# Side-chain replacements in a minibinder against phosphopantetheine adenylyltransferase

The target is phosphopantetheine adenylyltransferase from Coxiellaceae, an enzyme of coenzyme A biosynthesis. The site is a β-strand flanked by helices and loops, with many nonpolar side chains. All structures and binding effects described here come from computation, not from measurement.

Target sequence: MVVYPGTFDPLTQGHIDIVRRALFLFENITIACYASPIIGDRTSYLSLSERVRLIKEVFSDSPNIKVVSFKGLLVDFVKQNNTPIILRGLRSVADFDYELQLAYMNYRLSPEIETVFLSAREGYNYISGTLVREIMELGGDISSFVPVPISEWLKKRKK

Starting binder, 64 residues: MFMTAILEVDPARRRAAVRLEADRRGRRFAATYPFPTDRDLLSGEFYRLLDAYMAEFAEKVRRQ

The predicted pose of the binder on its target:
């Protein structure tokens, strides 16, 4: 089993691409939402319960995908679940430096836990939760960047 | 030894591999190792194979 951690605020088509391609190598994937995303100057856009619910809806017909939340250190969560592999997506060179620092820190905390990366495909490498949130705040249409359950939830979040 | 593992996955061609990269003493090293691509590869078998590749790669880096 592999853990795919993130804030998923919101889940994007980039995240979906990573999960579906990873299923080629991994029999089962756990999507793990940070219960309390680390936000220096930003509150989360969707509540934890909404994030978990929407992700479960998107993957409702995928029995090999489990969706959970966790708090505290990622390595502690991973050890508790006997899943020695953390999966991360890579979108850009700038993301890679940050992701390498996190992977190195996790390695230093628990050397038995491995981080493996899967690069975003060219059609998905520009999509981030931050970009999606910014477009929404400016009144833009995000329907091509997120799955339908999320775009419909966002429409209901009134003007 | 810390190293970077980047998965290469092409389900349409039924190909999967890992590219391992490490920096040691100011030099960068890289190698690519294939995975069996039948759909019966269990996660435990993937992990054991990845560990073997990382050990092999680390040995090659140390001998340089």
């Amino acid at each position: 089993m592999v853990v795919y951690p993130g804030t998923f605020d919101p889940l994007t088509q980039g995240h979906i691409d990573i999960v579906r391609r990873a299923l080629f190598l991994f029999e089962n994937i756990t999507i793990a939402c940070y219960a309390s995303p680390i936000i220096g100057d930003r509150t989360s856009y969707l509540s934890l319960s909404e994030r978990v619910r929407l992700i479960k809806e998107v993957f409702s017909d995928s029995p090999n995908i489990k969706v959970v939340s966790f708090k505290g250190l990622l390595v502690d969560f991973v050890k508790q679940n006997n899943t020695p592999i953390i999966l991360r997506g890579l979108r850009s060179v700038a993301d890679f430096d940050y992701e390498l620092q996190l992977a190195y820190m996790n390695y230093r905390l628990s050397p038995e836990i491995e981080t493996v990366f899967l690069s975003a495909r060219e059609g998905y490498n520009y999509i981030s939760g931050t970009l999606v949130r910014e477009i929404m705040e400016l009144g833009g249409d995000i329907s091509s960047f997120v799955p339908v359950p999320i775009s419909e939830w966002l429409k209901k979040r009134k003007k | 030894m810390f190293m970077t593992a980047i998965l290469e996955v092409d389900p349409a061609r039924r190909r999967a591999a890992v590219r391992l990269e490490a920096d040691r003493r100011g030099r960068r090293f890289a190698a690519t190792y294939p995975f069996p691509t039948d759909r019966d590869l269990l996660s435990g078998e993937f992990y054991r194979l990845l560990d073997a590749y990382m050990a092999e790669f680390a040995e090659k880096v140390r001998r340089q």

The binder's first strand pairs with the target's strand through backbone hydrogen bonds to target Phe117. The binder's N-terminal end lies against the target helix running through Phe96 and Tyr107, while other parts cover target Phe24, Leu25 and Phe26. Each trial is compared with the reference, meaning the best design so far, which at first is the starting binder.

## Trial 1: Met54 to Tyr

If the binder's Met54 is replaced with Tyr, it is predicted to bind far less strongly. Met54, in the binder's helix, rests against target Glu114. A rigid ring may not fit where a flexible chain does, although the variant has no reliable bound model to confirm this.

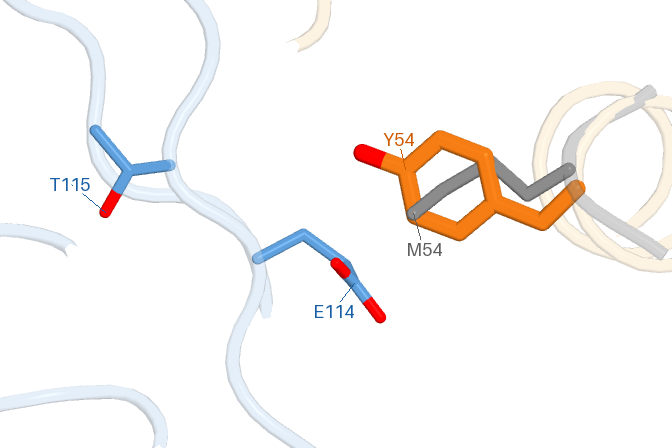
Met54 to Tyr laid onto the reference pose, with the old side chain gray, the new one orange, and target Glu114 and Thr115 blue. These views use one predicted model apiece and draw its polar contacts as dashes; some don't hold up in repeat predictions, and the text doesn't count them.

## Trial 2: Tyr47 to Trp

Following the replacement of Tyr47 with Trp, the modelled complex is much less stable. This helix tyrosine lies against target Ile85, and with tryptophan the binder's placement becomes uncertain. Both residues are aromatic, so the extra bulk or the missing hydroxyl is the likely cause.

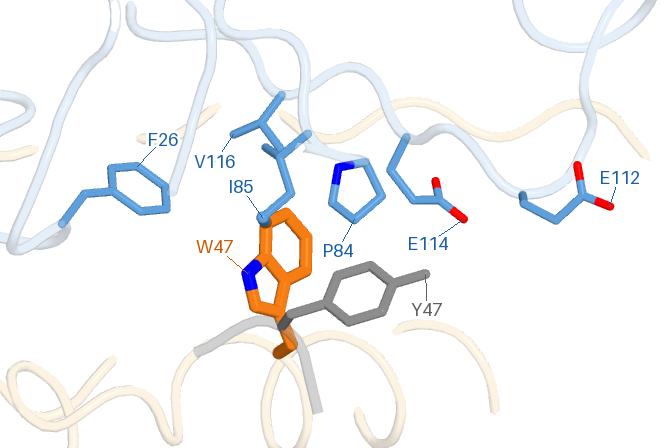
Tyr47 to Trp, with target residues including Pro84, Ile85 and Glu114.

## Trial 3: Arg14 to Ile

The expected effect of Arg14 to Ile on affinity is strongly detrimental. Arg14, in the binder's second strand, only grazes target Phe24, yet the variant cannot be positioned with confidence. So light a contact does not explain the loss.

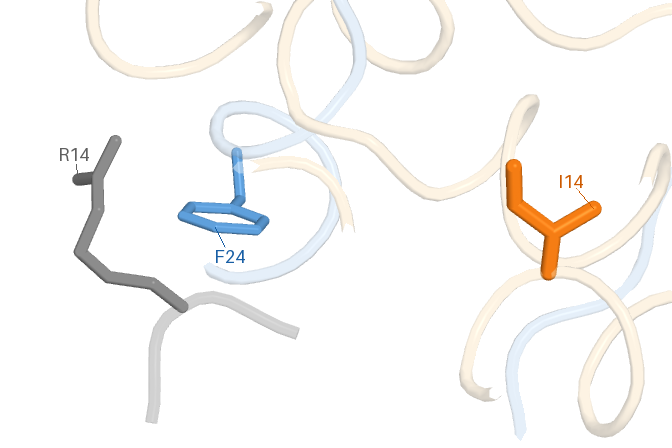
Arg14 to Ile laid onto the reference pose, beside target Phe24.

## Trial 4: Phe2 to Lys

With Lys in place of Phe2, predicted binding is diminished. Phe2, in the binder's N-terminal loop, nestles among target Leu100, Ala103, Tyr104 and Tyr107. The variant has no dependable pose, plausibly because a charged chain covers this nonpolar helix face poorly.

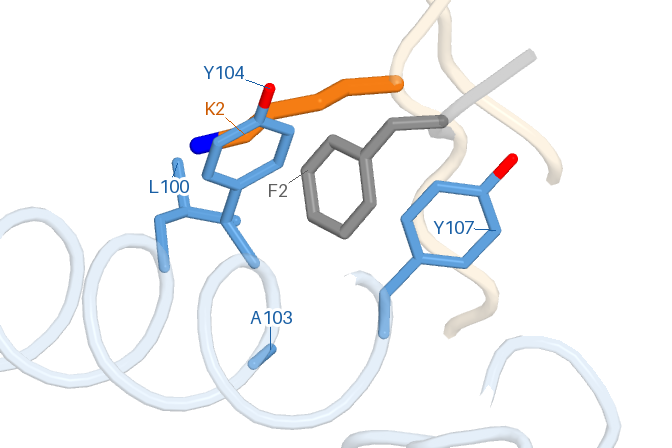
Phe2 to Lys laid onto the reference pose, with target Leu100, Ala103, Tyr104 and Tyr107.

## Trial 5: Ala5 to Glu

Introducing Ala5 to Glu sharply decreases the computed affinity. Ala5, in the first strand, touches target Val116 and hydrogen-bonds to Phe117, backbone to backbone. No convincing complex emerges with glutamate. Burying a carboxylate, which strips away its water, may be too costly where the strands pair.

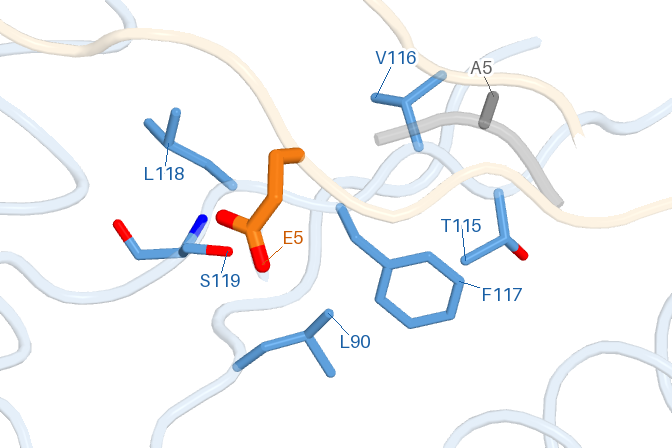
Ala5 to Glu laid onto the reference pose, with target residues including Val116 and Phe117.

## Trial 6: Ser43 to Leu

Against the reference, the Ser43 to Leu variant loses heavily on predicted affinity. Ser43, in the binder's helix, brushes target Phe26 and Glu27, whereas the variant's binding mode is unresolved. The position may need a small or polar residue, though these faint contacts do not establish that.

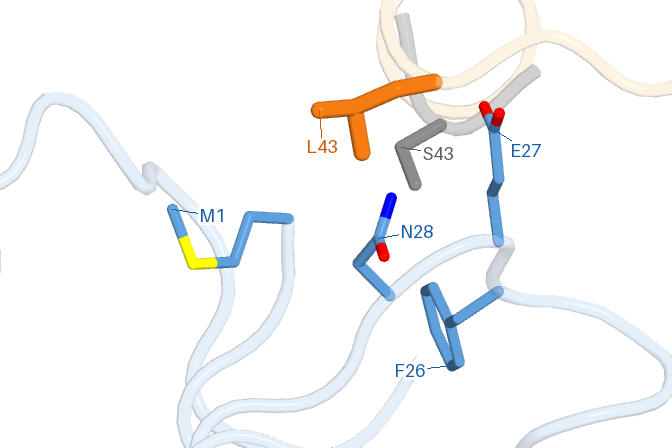
Ser43 to Leu laid onto the reference pose, with target Met1, Phe26, Glu27 and Asn28.

## Trial 7: Ala16 to Val

If Ala16 becomes Val, the binder is expected to bind much less strongly. The alanine methyl, on the second strand, meets target Phe24 and Leu25. Valine gives no trustworthy pose, suggesting that even a nonpolar contact may lack room for a branched side chain.

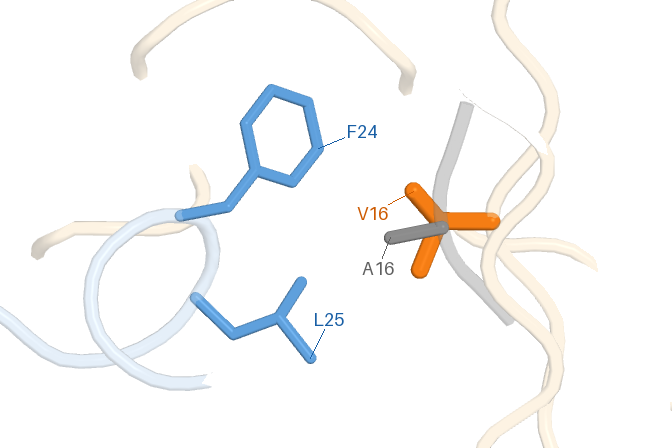
Ala16 to Val, with target Phe24 and Leu25.

## Trial 8: Thr4 to Lys

After Thr4 to Lys, the complex is predicted to be far less stable. Thr4, in the first strand, sits against target Phe96, Leu100 and Phe117. The variant cannot be placed reliably, probably because lysine brings length and charge into hydrophobic surroundings.

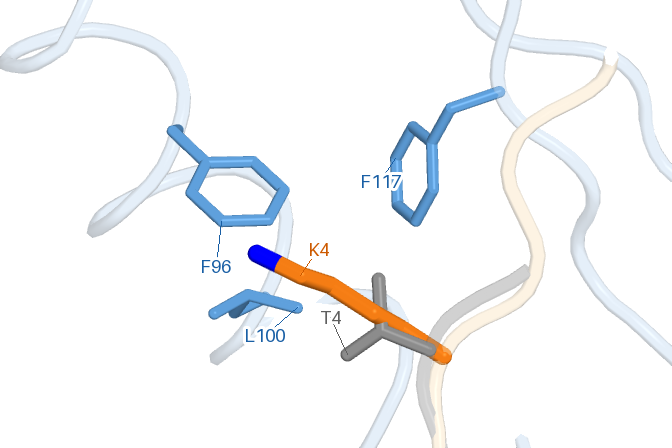
Thr4 to Lys laid onto the reference pose, with target Phe96, Leu100 and Phe117.

## Trial 9: Leu7 to Trp

The computed effect of Leu7 to Trp on affinity is highly detrimental. The binder's Leu7 pairs its backbone with target Phe117 and fits its side chain against Leu25, Phe26 and Val116. Tryptophan leaves the pose in doubt, perhaps because its large ring holds the strands apart.

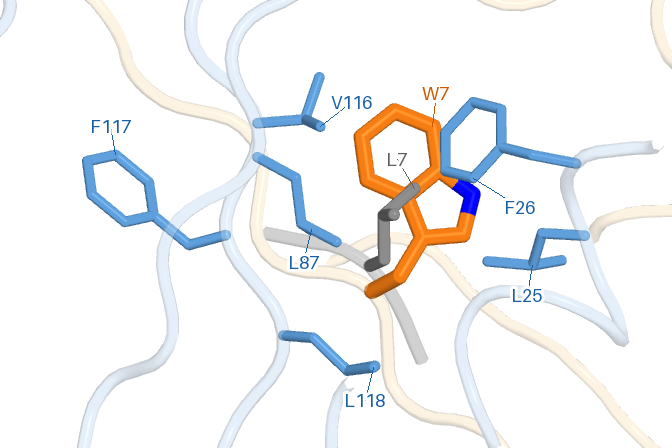
Leu7 to Trp, with target residues including Leu25, Phe26, Val116 and Phe117.

## Trial 10: Asp51 to Arg

With Arg in place of Asp51, modelled binding is greatly enhanced. Asp51, in the binder's helix, has no lasting contact with the target. Arginine lies against target Glu114, forms a salt bridge with it, and hydrogen-bonds to the backbone of Pro111. Its longer reach and reversed charge probably account for the gain.

Elsewhere, binder Asp40 meets target Glu27, and binder Leu41 gains backbone hydrogen bonds to target Leu25 and Glu27. Binder Val9 loses contact with target Arg21 and Leu25, as does binder Ala16 with target Phe24. This variant becomes the reference.

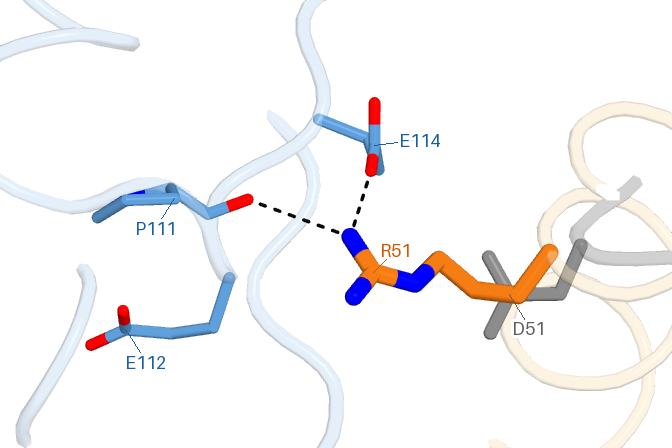
Asp51 to Arg, with target Pro111, Glu112 and Glu114.

## Trial 11: Ile6 to Arg

Introducing Ile6 to Arg greatly lowers the predicted affinity. Ile6, in the first strand, leans on target Phe96, and the arginine variant has no credible bound arrangement. A nonpolar partner seems to suit this ring better than a charged one.

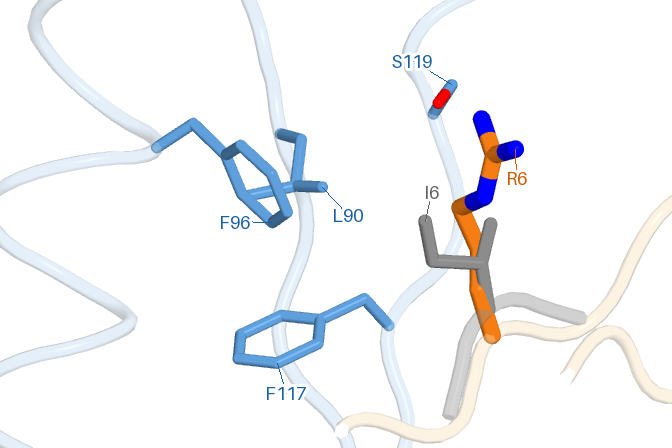
Ile6 to Arg laid onto the reference pose, with target Leu90, Phe96, Phe117 and Ser119.

## Trial 12: Arg14 to Tyr

Compared with the reference, Arg14 to Tyr loses by a wide margin on computed affinity. As with isoleucine, a glancing contact with target Phe24 gives way to an uncertain pose. Arginine may support the binder's own structure, but the interface contacts do not say why it matters.

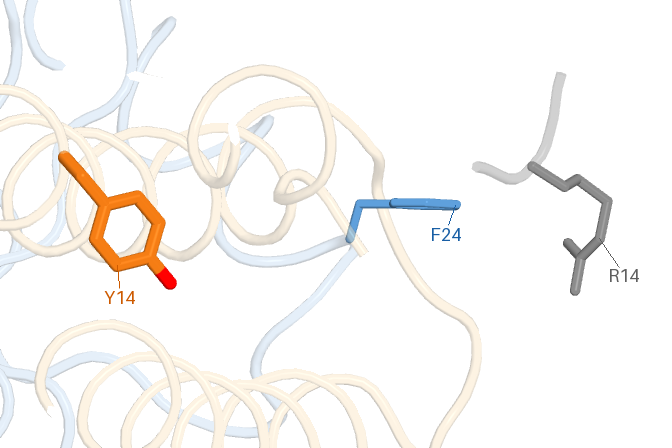
Arg14 to Tyr laid onto the reference pose, beside target Phe24.

## Trial 13: Leu42 to Ser

If Leu42 is replaced with Ser, the binder is predicted to bind more strongly. Either residue at this loop position only skims target Glu27, and neighbouring binder Leu41 loses its backbone hydrogen bond to target Leu25. The contacts do not explain the gain, although serine may suit a loop facing water. Ser42 joins Arg51 in the reference.

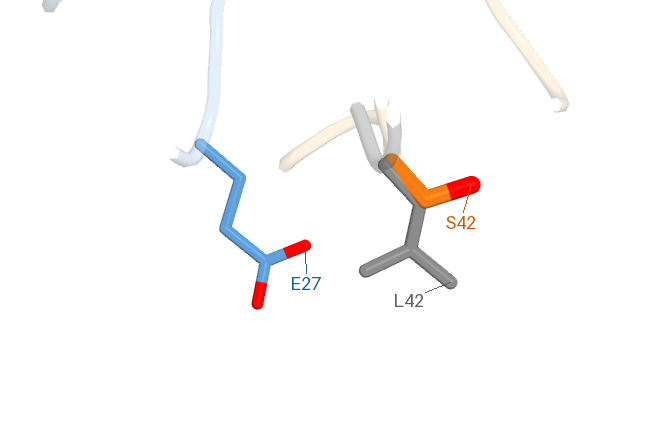
Leu42 to Ser, with target Glu27.

## Trial 14: Leu50 to Ala

Following Leu50 to Ala, the computed complex is far less stable. Leu50 reaches from the binder's helix to target Glu114, while alanine makes no persistent contact. Binder Arg14 also loses touch with target Phe24, and binder Tyr47 with target Pro84. Leucine's bulk may therefore help seat the wider interface.

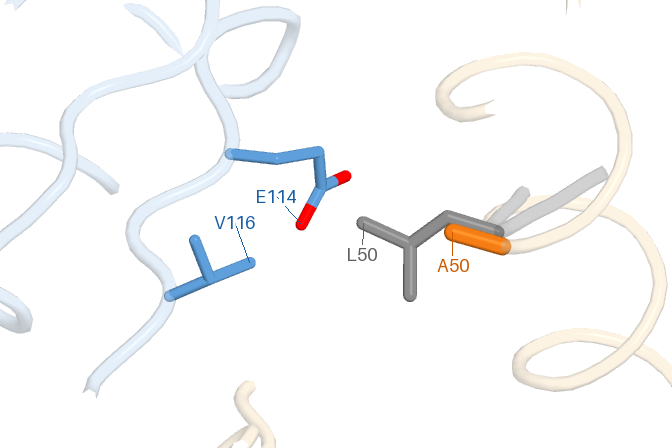
Leu50 to Ala, with target Glu114 and Val116.

## Trial 15: Gly44 to Ala

Essentially no effect on affinity is expected from Gly44 to Ala. At this helix position, both residues make only marginal contact with target Thr83, so the added methyl seems neither to help nor to clash. The reference keeps glycine.

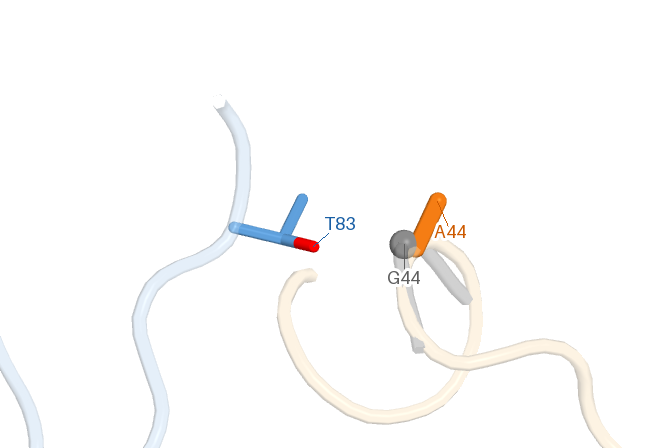
Gly44 to Ala, with target Thr83.

## Trial 16: Ile6 to Phe

With Phe in place of Ile6, predicted binding is about the same. Phenylalanine retains the contact with target Phe96 and adds Leu90 and Phe117, so more contacts need not mean a better design. Together with the arginine result, this suggests that nonpolar character matters more here than exact shape. The reference keeps isoleucine.

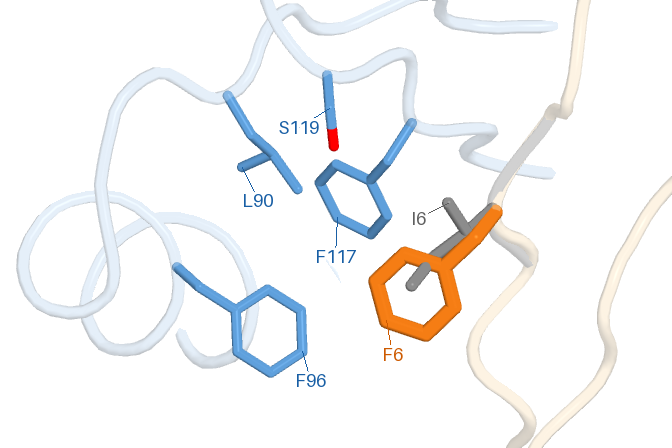
Ile6 to Phe, with target Leu90, Phe96, Phe117 and Ser119.

## Trial 17: Asp40 to Pro

Introducing Asp40 to Pro increases the modelled affinity. In the current reference, this loop aspartate has no consistent target contact, whereas proline settles against target Phe24, Phe26 and Glu27. Binder Leu41 regains its backbone hydrogen bond to target Leu25 and also packs against it. Proline may help by stiffening the loop, adding nonpolar surface and removing a negative charge near Glu27. The replacement is kept.

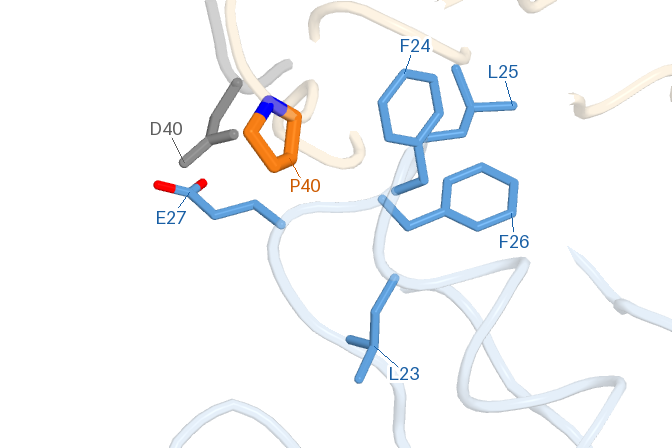
Asp40 to Pro, with target Leu23, Phe24, Leu25, Phe26 and Glu27.

## The final design

The best design overall combines Asp40 to Pro, Leu42 to Ser and Asp51 to Arg, and is predicted to bind far more strongly than the starting binder.

Final sequence: MFMTAILEVDPARRRAAVRLEADRRGRRFAATYPFPTDRPLSSGEFYRLLRAYMAEFAEKVRRQ

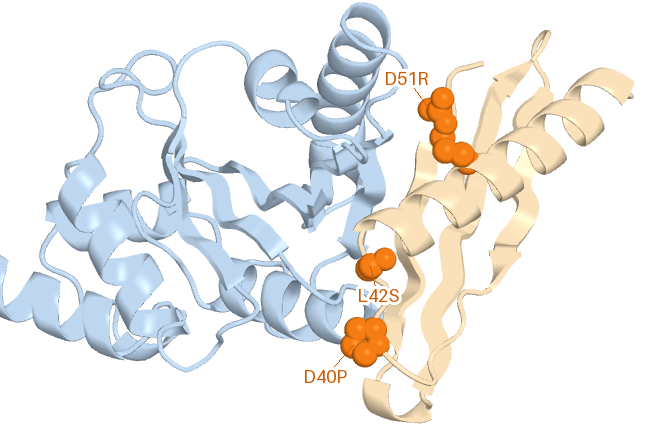
The whole final complex, with the target pale blue, the binder pale orange, and side chains that differ from the start as orange spheres.

## What this target wants from a binder

The predictions favor a binder strand that pairs with target Phe117 through positions 5 and 7, with uncharged side chains facing the target. On the binder, that means Phe2, Thr4, a small Ala5, Leu7, and either Ile or Phe at position 6. Avoid charge at positions 2, 4, 5 and 6, and extra bulk at 7 and 16.

Along the binder's helix, they favor Tyr47, Leu50 and Met54 around target Glu114, with Arg51 supplying the opposite charge. Avoid shortening Leu50 or enlarging Tyr47 and Met54. In the final model, binder Tyr47 hydrogen-bonds to the backbone of target Glu112, and binder Ser43 to target Thr83 and the backbone of target Met1, which argues for keeping both hydroxyls.

In the loop before that helix, the predictions favor a rigid Pro40 against target Phe24 and Phe26, and a small, polar Ser42. They also favor keeping binder Arg14 over Ile or Tyr, so a light contact should not be taken to mean that a position is free to change.